Target, an HU family DNA-binding protein from Bacteroides: MNKYELISGIAKHSGLTHNQVRKCLTGLLKVIKETLINEEKISIRGLGTFRLEETKVRKGYNIQTGQTVDISSRKIVRFRMSSWLLDLKRLF

Starting design, an 85-residue minibinder: SNILEELGKYSLDELLEIAREVFEEVDNADLGEGAVAIIAMAAVDAGKVKTRKEQVEFMKELFELYEEELERYEELEAEAAAENQ

Predicted structure:
Amino acid sequence: MNKYELISGIAKHSGLTHNQVRKCLTGLLKVIKETLINEEKISIRGLGTFRLEETKVRKGYNIQTGQTVDISSRKIVRFRMSSWLLDLKRLF
Amino acid sequence: SNILEELGKYSLDELLEIAREVFEEVDNADLGEGAVAIIAMAAVDAGKVKTRKEQVEFMKELFELYEEELERYEELEAEAAAENQ
């Protein structure tokens, strides 16, 4: 086996493997986001907690109609890192 | 198999490359920080960073890559907030 054959074999294996794992991790994050719609909270031991948070509902005033209107809340993803990860982060 | 086991098959340098690509694809800062946590945990569980010093150094590298994307995440959040008003 010459050096060009070895380099080609290594590149082929490495390239396919990286792309598959990247897609798996990105896909997991999308599933977490979709799951939160129904579960509102996903806790993963050692990692942390994903949750949906709602912005506060507040009153607005419509000058043209003279009536109050509700400005609806929206849901956003929040992540709270586990304590052991936070401890590592504090050291740098 | 689960994602932590799959990530644990890679070298630290490969994990950093995967992290960079994931941070570029994620559109929310909290999901990006979640990816930092997942990748850090995978490296620890696989025994690739054993001492506290090694764990801190690797997590620091992950956060540096993540921080390169923070401005983009903030811009995306600002655009989403404007569209909902």
């Amino acid at each position: 086996m010459n050096k060009y054959e070895l380099i080609s074999g290594i590149a082929k294996h490495s390239g396919l493997t990286h792309n598959q794992v990247r897609k798996c991790l990105t896909g997991l994050l999308k599933v977490i986001k979709e799951t939160l719609i129904n579960e509102e909270k996903i806790s993963i031991r050692g990692l942390g907690t994903f949750r949906l948070e709602e912005t506060k509902v507040r009153k607005g005033y419509n000058i043209q109609t003279g009536q109050t209107v509700d400005i609806s809340s929206r849901k956003i993803v929040r992540f709270r890192m586990s304590s052991w990860l936070l401890d590592l982060k504090r050291l740098f | 198999s689960n994602i932590l086991e799959e990530l644990g098959k890679y070298s630290l340098d490969e994990l950093l490359e995967i992290a960079r690509e994931v941070f570029e694809e994620v559109d929310n800062a909290d999901l990006g920080e979640g990816a930092v946590a997942i990748i850090a945990m995978a490296a620890v569980d696989a025994g690739k960073v054993k001492t506290r010093k090694e764990q801190v150094e690797f997590m620091k590298e992950l956060f540096e890559l993540y921080e390169e994307e923070l401005e983009r995440y903030e811009e995306l959040e600002a655009e989403a907030a404007a569209e909902n008003q």

The site was largely hydrophobic. Binder helices 1 and 2 met the target helix carrying Val21, Arg22 and Leu25. Helix 3 covered target Leu47, Phe50 and Phe79, and helix 4 lay against target Leu88 and Phe92. All structures were computed, and every verdict on binding came from a prediction, not a measurement.

## Design 1: Glu33 and Gln55

The first binder swaps were Glu33 to Asp and Gln55 to Glu. Glu33 had touched target Phe79 and Met81 and formed a salt bridge with Lys89, while Gln55 had met target Leu88. Predicted affinity fell sharply, and no reliable binding pose emerged. The shorter Asp may have missed the lysine, or Glu55 may have put charge against a nonpolar surface.

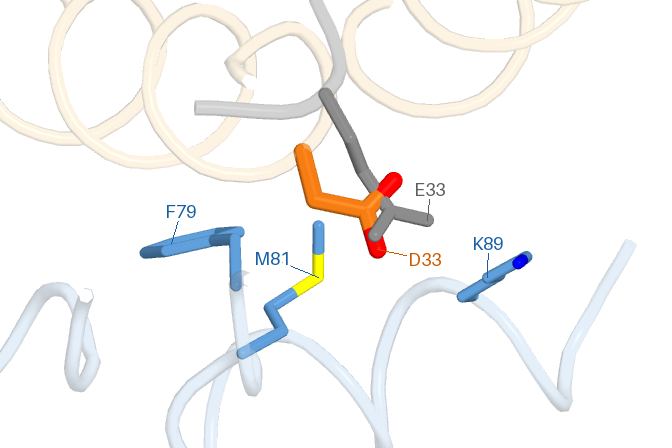
Glu33 to Asp on the earlier pose, with the old side chain gray, the new one orange, and target Phe79, Met81 and Lys89 blue. Each close-up shows one of several predicted models, with close polar atoms joined by dashes; the discussion ignores those that don't recur across predictions.

## Design 2: Glu14 and Ala37

Glu14 to Leu came with Ala37 to Glu. Glu14 had only grazed target His18, whereas Ala37 had rested on target Leu47 and Phe79. The pair brought a large predicted loss and an uncertain pose. Burying a carboxylate at position 37 was the likelier cause, though it was not tested alone.

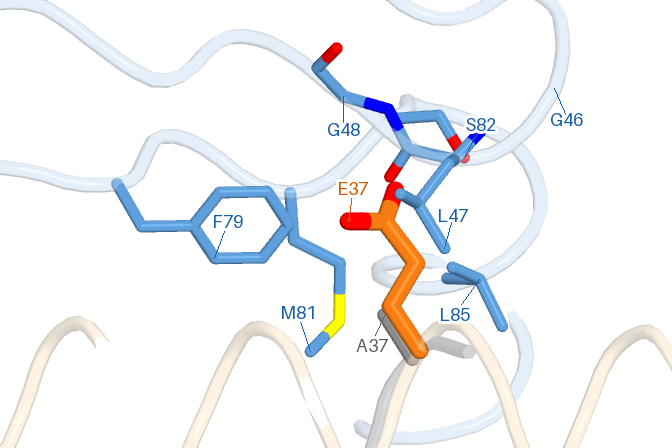
Ala37 to Glu on the earlier pose, near target Leu47, Phe79 and Met81.

## Design 3: Gly32

Gly32 to Ala added a methyl group in helix 3, at a position without consistent target contact. Predicted binding was far weaker, and the binder could not be placed reliably. The contacts did not explain this; perhaps the methyl crowded the binder's own fold.

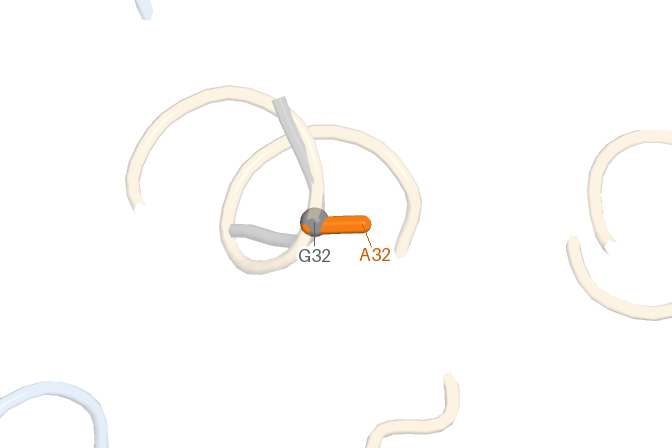
Gly32 to Ala on the earlier pose, with no target residue nearby.

## Design 4: Gly34 and Phe63

Gly34 to Ala was paired with Phe63 to Tyr. Gly34 had brushed target Phe50 and Phe79, and Phe63 had lain against target Met81, Lys89 and Phe92. Predicted affinity rose, and both swaps were carried forward in the best design so far.

Ala34 now nestled against target Phe50 and Phe79, while Tyr63 kept target Lys89 and Phe92 but left Met81. Binder Glu33 lost target Phe79, and binder Ala37 lost target Leu47. The new methyl plausibly filled a gap beside the aromatic rings, but either swap could have supplied the gain.

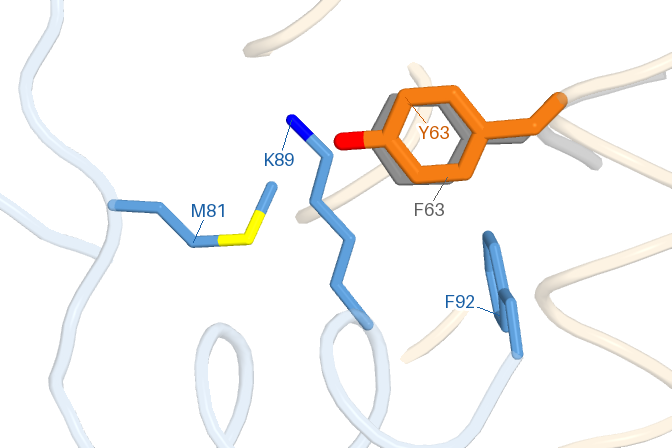
Phe63 to Tyr beside target Met81, Lys89 and Phe92.

## Design 5: Tyr10 and Met59

Next came Tyr10 to Lys and Met59 to Phe. Tyr10, in a loop, had hydrogen-bonded to the backbone of target Thr17 and touched His18 and Val21. Met59 had sat among target Met81, Leu85, Leu88 and Phe92. The swaps were predicted to impair binding severely, leaving no dependable pose. Losing one ring, forcing in another, or both could have been responsible.

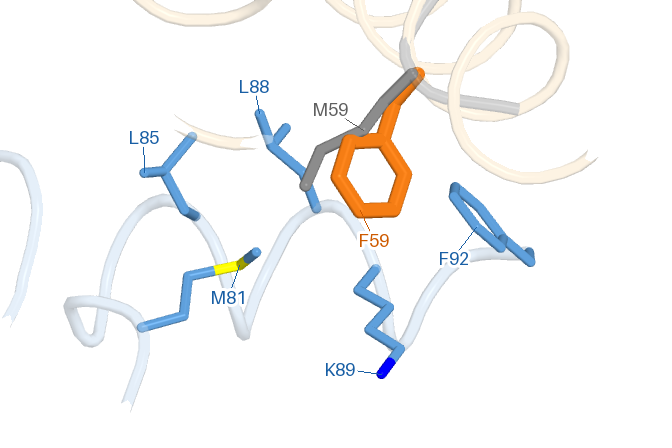
Met59 to Phe on the earlier pose, among target Met81, Leu85, Leu88 and Phe92.

## Design 6: Ala81

Ala81 to Glu altered the far end of binder helix 4, which had no lasting target contact. Predicted binding was about the same, and the swap was not kept. Glu81 also stayed off the target, probably facing solvent, although binder Leu31 lost contact with target Leu29.

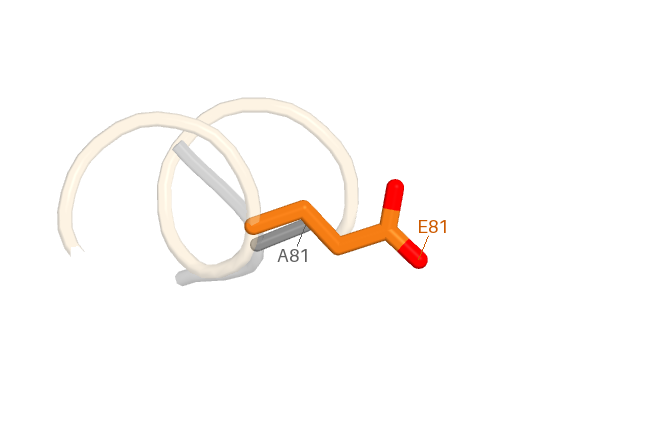
Ala81 to Glu, with no target residue nearby.

## Design 7: Met59

Met59 to Phe was now made alone, amid target Met81, Leu85, Leu88 and Phe92. Predicted affinity fell, though less than in design 5. Phe59 kept those neighbours and added target Lys89, and binder helix 1 picked up target Ile7 and Ser8. However, binder Val56 lost target Phe92, and binder Leu31 lost target Leu29. The rigid ring may have shifted the binder where flexible methionine had fitted.

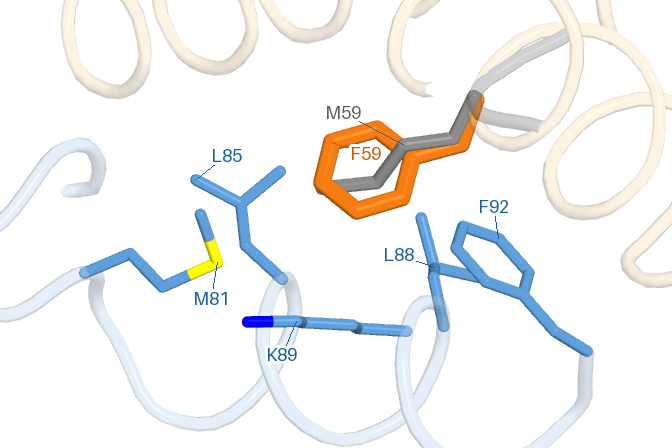
Met59 to Phe, with the old binder overlaid on the new pose, near target Met81, Leu88, Lys89 and Phe92.

## Design 8: Ile3 and Ala34

Ile3 to Asn accompanied Ala34 to Val. Ile3 had touched target Cys24, and Ala34 target Phe50 and Phe79. A large predicted loss followed, without a trustworthy pose. Branched valine may have overfilled a small space, or polar asparagine may have spoiled the packing of helix 1.

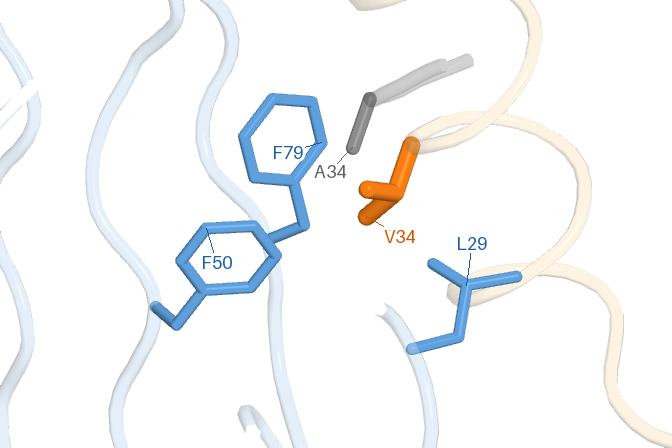
Ala34 to Val near target Leu29, Phe50 and Phe79.

## Design 9: Glu25 and Glu33

Glu25 to Tyr and Glu33 to Asp changed two acidic residues. Glu25 had paired with target Arg22 and touched Thr26; Glu33 had paired with target Lys89 and touched Met81. Predicted binding became much weaker and the pose doubtful. Both salt bridges may have suffered, since tyrosine lacks the charge and aspartate has less reach.

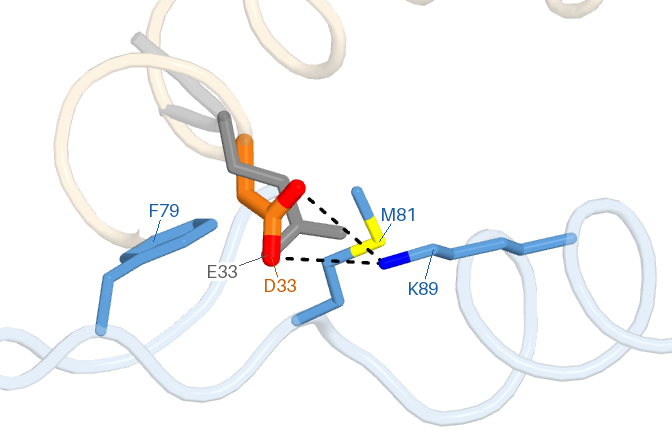
Glu33 to Asp beside target Phe79, Met81 and Lys89.

## Design 10: Leu7

Leu7 to Arg replaced a helix 1 residue that had leaned on target Val21. It was predicted to diminish binding greatly. Arg7 found no stable partner, binder Ile3 left target Cys24, and binder Tyr10 lost its hydrogen bond to target Thr17. Helix 2 gained contacts with target Val21 and Arg22, but the charge had probably dislodged helix 1 from its nonpolar patch.

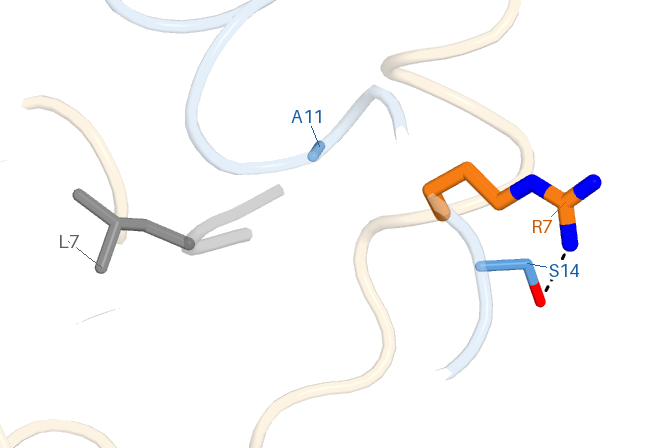
Leu7 to Arg, with the old binder overlaid on the new pose, near target Ala11 and Ser14.

## Design 11: Ala35 and Met59

Ala35 to Leu was combined with Met59 to Ile. Ala35 had skimmed target Leu29, and Met59 had spanned target Met81, Leu85, Leu88 and Phe92. The result was a predicted loss. Ile59 reached only target Leu88 and Phe92. Binder Leu35 and Leu7 now met target Leu25, while binder Ile38 and Ile39 lost it. Leu35 may have displaced useful packing, or isoleucine may have been too short.

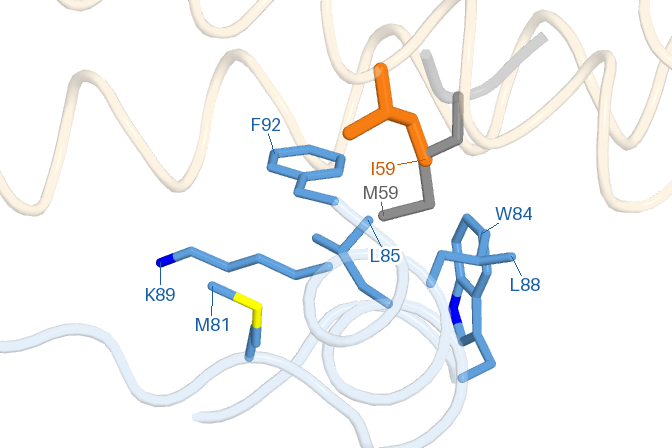
Met59 to Ile among target Met81, Leu85, Leu88 and Phe92.

## Design 12: Tyr10

Tyr10 to Lys, by itself, changed the loop residue that had contacted target Thr17, His18 and Val21. It was predicted to boost binding and became part of the best design so far.

Lys10 hydrogen-bonded to the backbone of target Leu16 and still touched Val21. Binder Ile18 gained packing against target Val21 and Arg22, and binder Glu21 hydrogen-bonded to target His18. The slimmer side chain may have let helix 2 settle closer. Its effect apparently depended on context, given the large predicted loss alongside Phe59 in design 5.

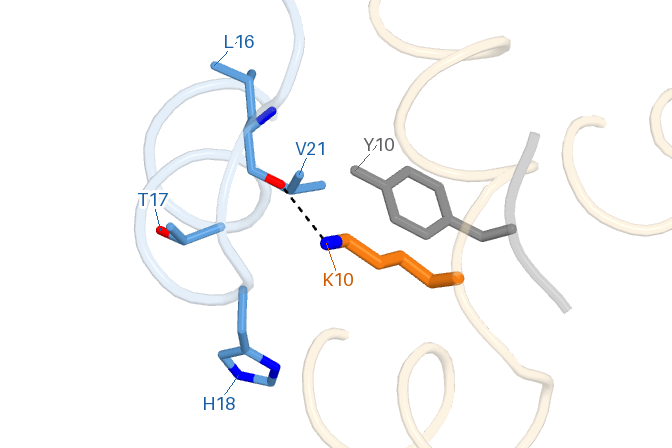
Tyr10 to Lys beside target Leu16, Thr17, His18 and Val21.

## Design 13: Glu33

Glu33 to Phe put a ring where glutamate had touched target Met81 and paired with Lys89. Predicted affinity fell steeply, and no convincing pose remained. Together with the two Asp33 designs, which each carried another swap, this suggested a need for negative charge and possibly for length too.

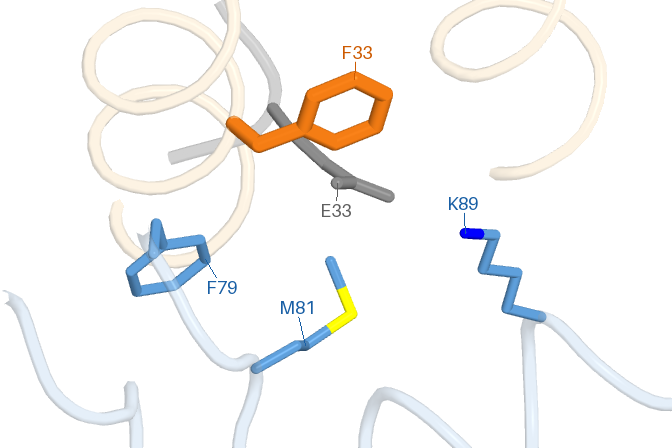
Glu33 to Phe on the earlier pose, near target Phe79, Met81 and Lys89.

## Design 14: Glu25

Glu25 to His replaced the residue that had formed a salt bridge with target Arg22 and a hydrogen bond with Thr26. The predicted loss was large, with the binder's placement unresolved. Histidine, like tyrosine earlier, offered the arginine no negative charge, which likely mattered.

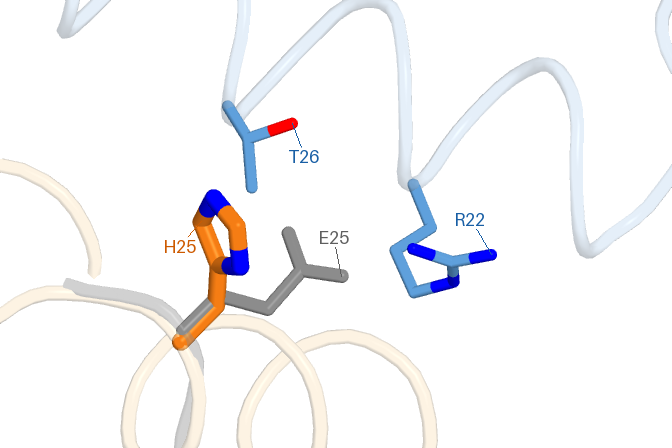
Glu25 to His on the earlier pose, beside target Arg22 and Thr26.

## Design 15: Leu16 and Tyr63

Leu16 to Ile came with Tyr63 to Met. Binder Leu16 had made no regular target contact, while Tyr63 had lain on target Lys89 and Phe92. Predicted binding was far weaker, and the pose was unreliable. Position 63 may have needed an aromatic ring, or the β-branched isoleucine may have disturbed helix 2.

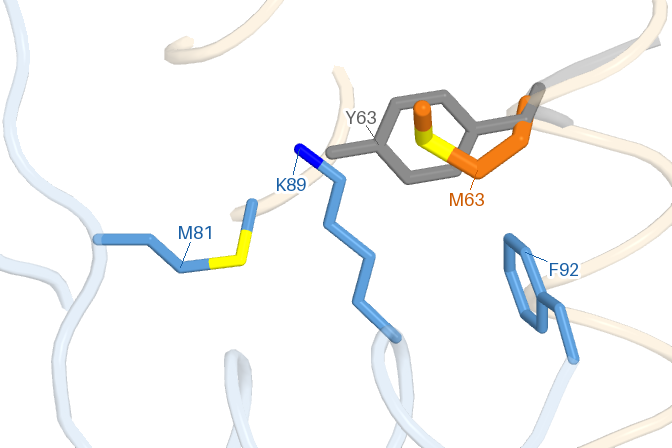
Tyr63 to Met on the earlier pose, near target Met81, Lys89 and Phe92.

## Design 16: Glu6

Glu6 to Ile altered a helix 1 residue that had touched target Leu16 and hydrogen-bonded to its backbone. Predicted affinity held about level, so the swap was dropped. Ile6 lay against target Leu16 and Val21, while binder Lys10 lost that valine. The new packing may have merely offset what was given up.

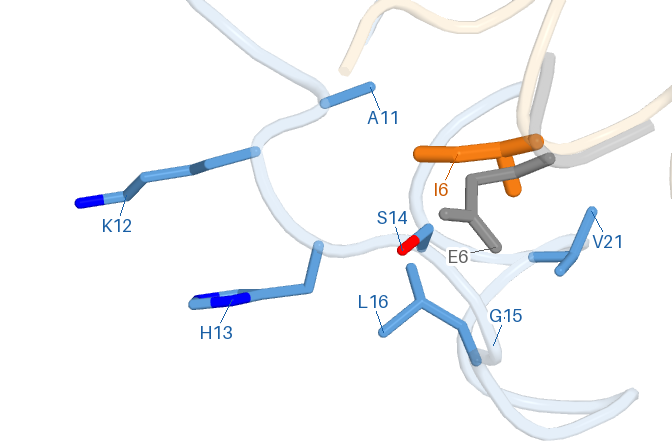
Glu6 to Ile near target Gly15, Leu16 and Val21.

## Design 17: Lys60

Lys60 to Arg changed a helix 4 residue that had rested on target Phe92. Predicted binding was essentially unchanged, and lysine stayed. Arg60 made the same contact, probably because either long side chain could lie along the ring.

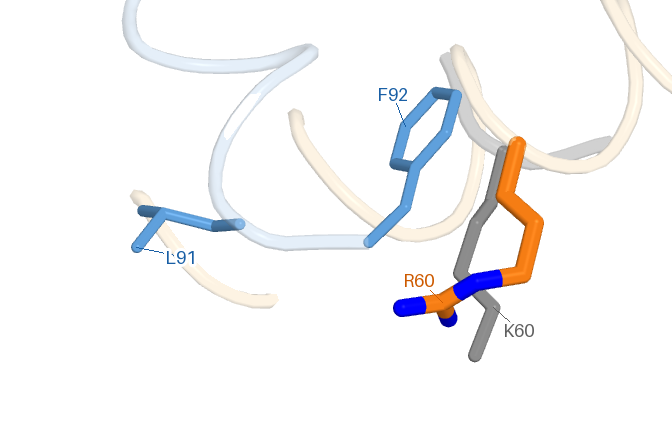
Lys60 to Arg beside target Leu91 and Phe92.

Design 12 was the best overall: SNILEELGKKSLDELLEIAREVFEEVDNADLGEAAVAIIAMAAVDAGKVKTRKEQVEFMKELYELYEEELERYEELEAEAAAENQ

It carried Tyr10 to Lys, Gly34 to Ala and Phe63 to Tyr. Its interface was modelled with confidence, and its predicted binding was far stronger than that of the starting design.

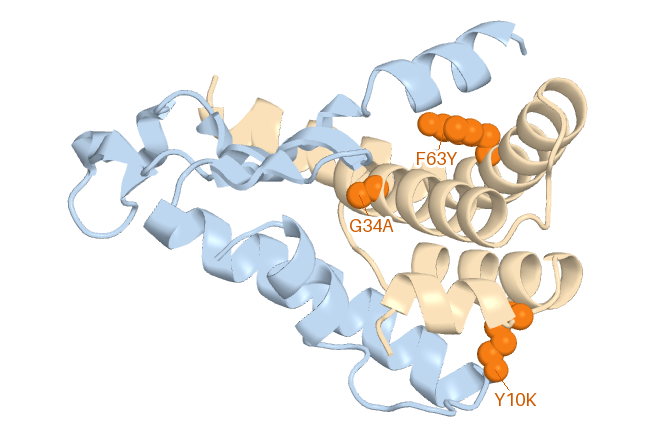
The final complex, with the target pale blue, the binder pale orange, and binder Lys10, Ala34 and Tyr63 as orange spheres.

Against this target, the predictions favored a closely fitted hydrophobic surface. That meant binder Leu7 on target Val21, small residues at binder positions 34 and 37 against target Phe79, and a flexible Met59 among target Met81, Leu85, Leu88 and Phe92. An aromatic residue at binder position 63 also seemed useful, though the evidence for 34, 37 and 63 came only from paired swaps. Around this surface, the predictions favored binder Glu25 and Glu33 opposite target Arg22 and Lys89, and binder Lys10 reaching the backbone of target Leu16.

They argued against placing charge on the nonpolar patches, giving up either salt bridge, putting a ring or β-branched residue at binder position 59, or enlarging binder Gly32.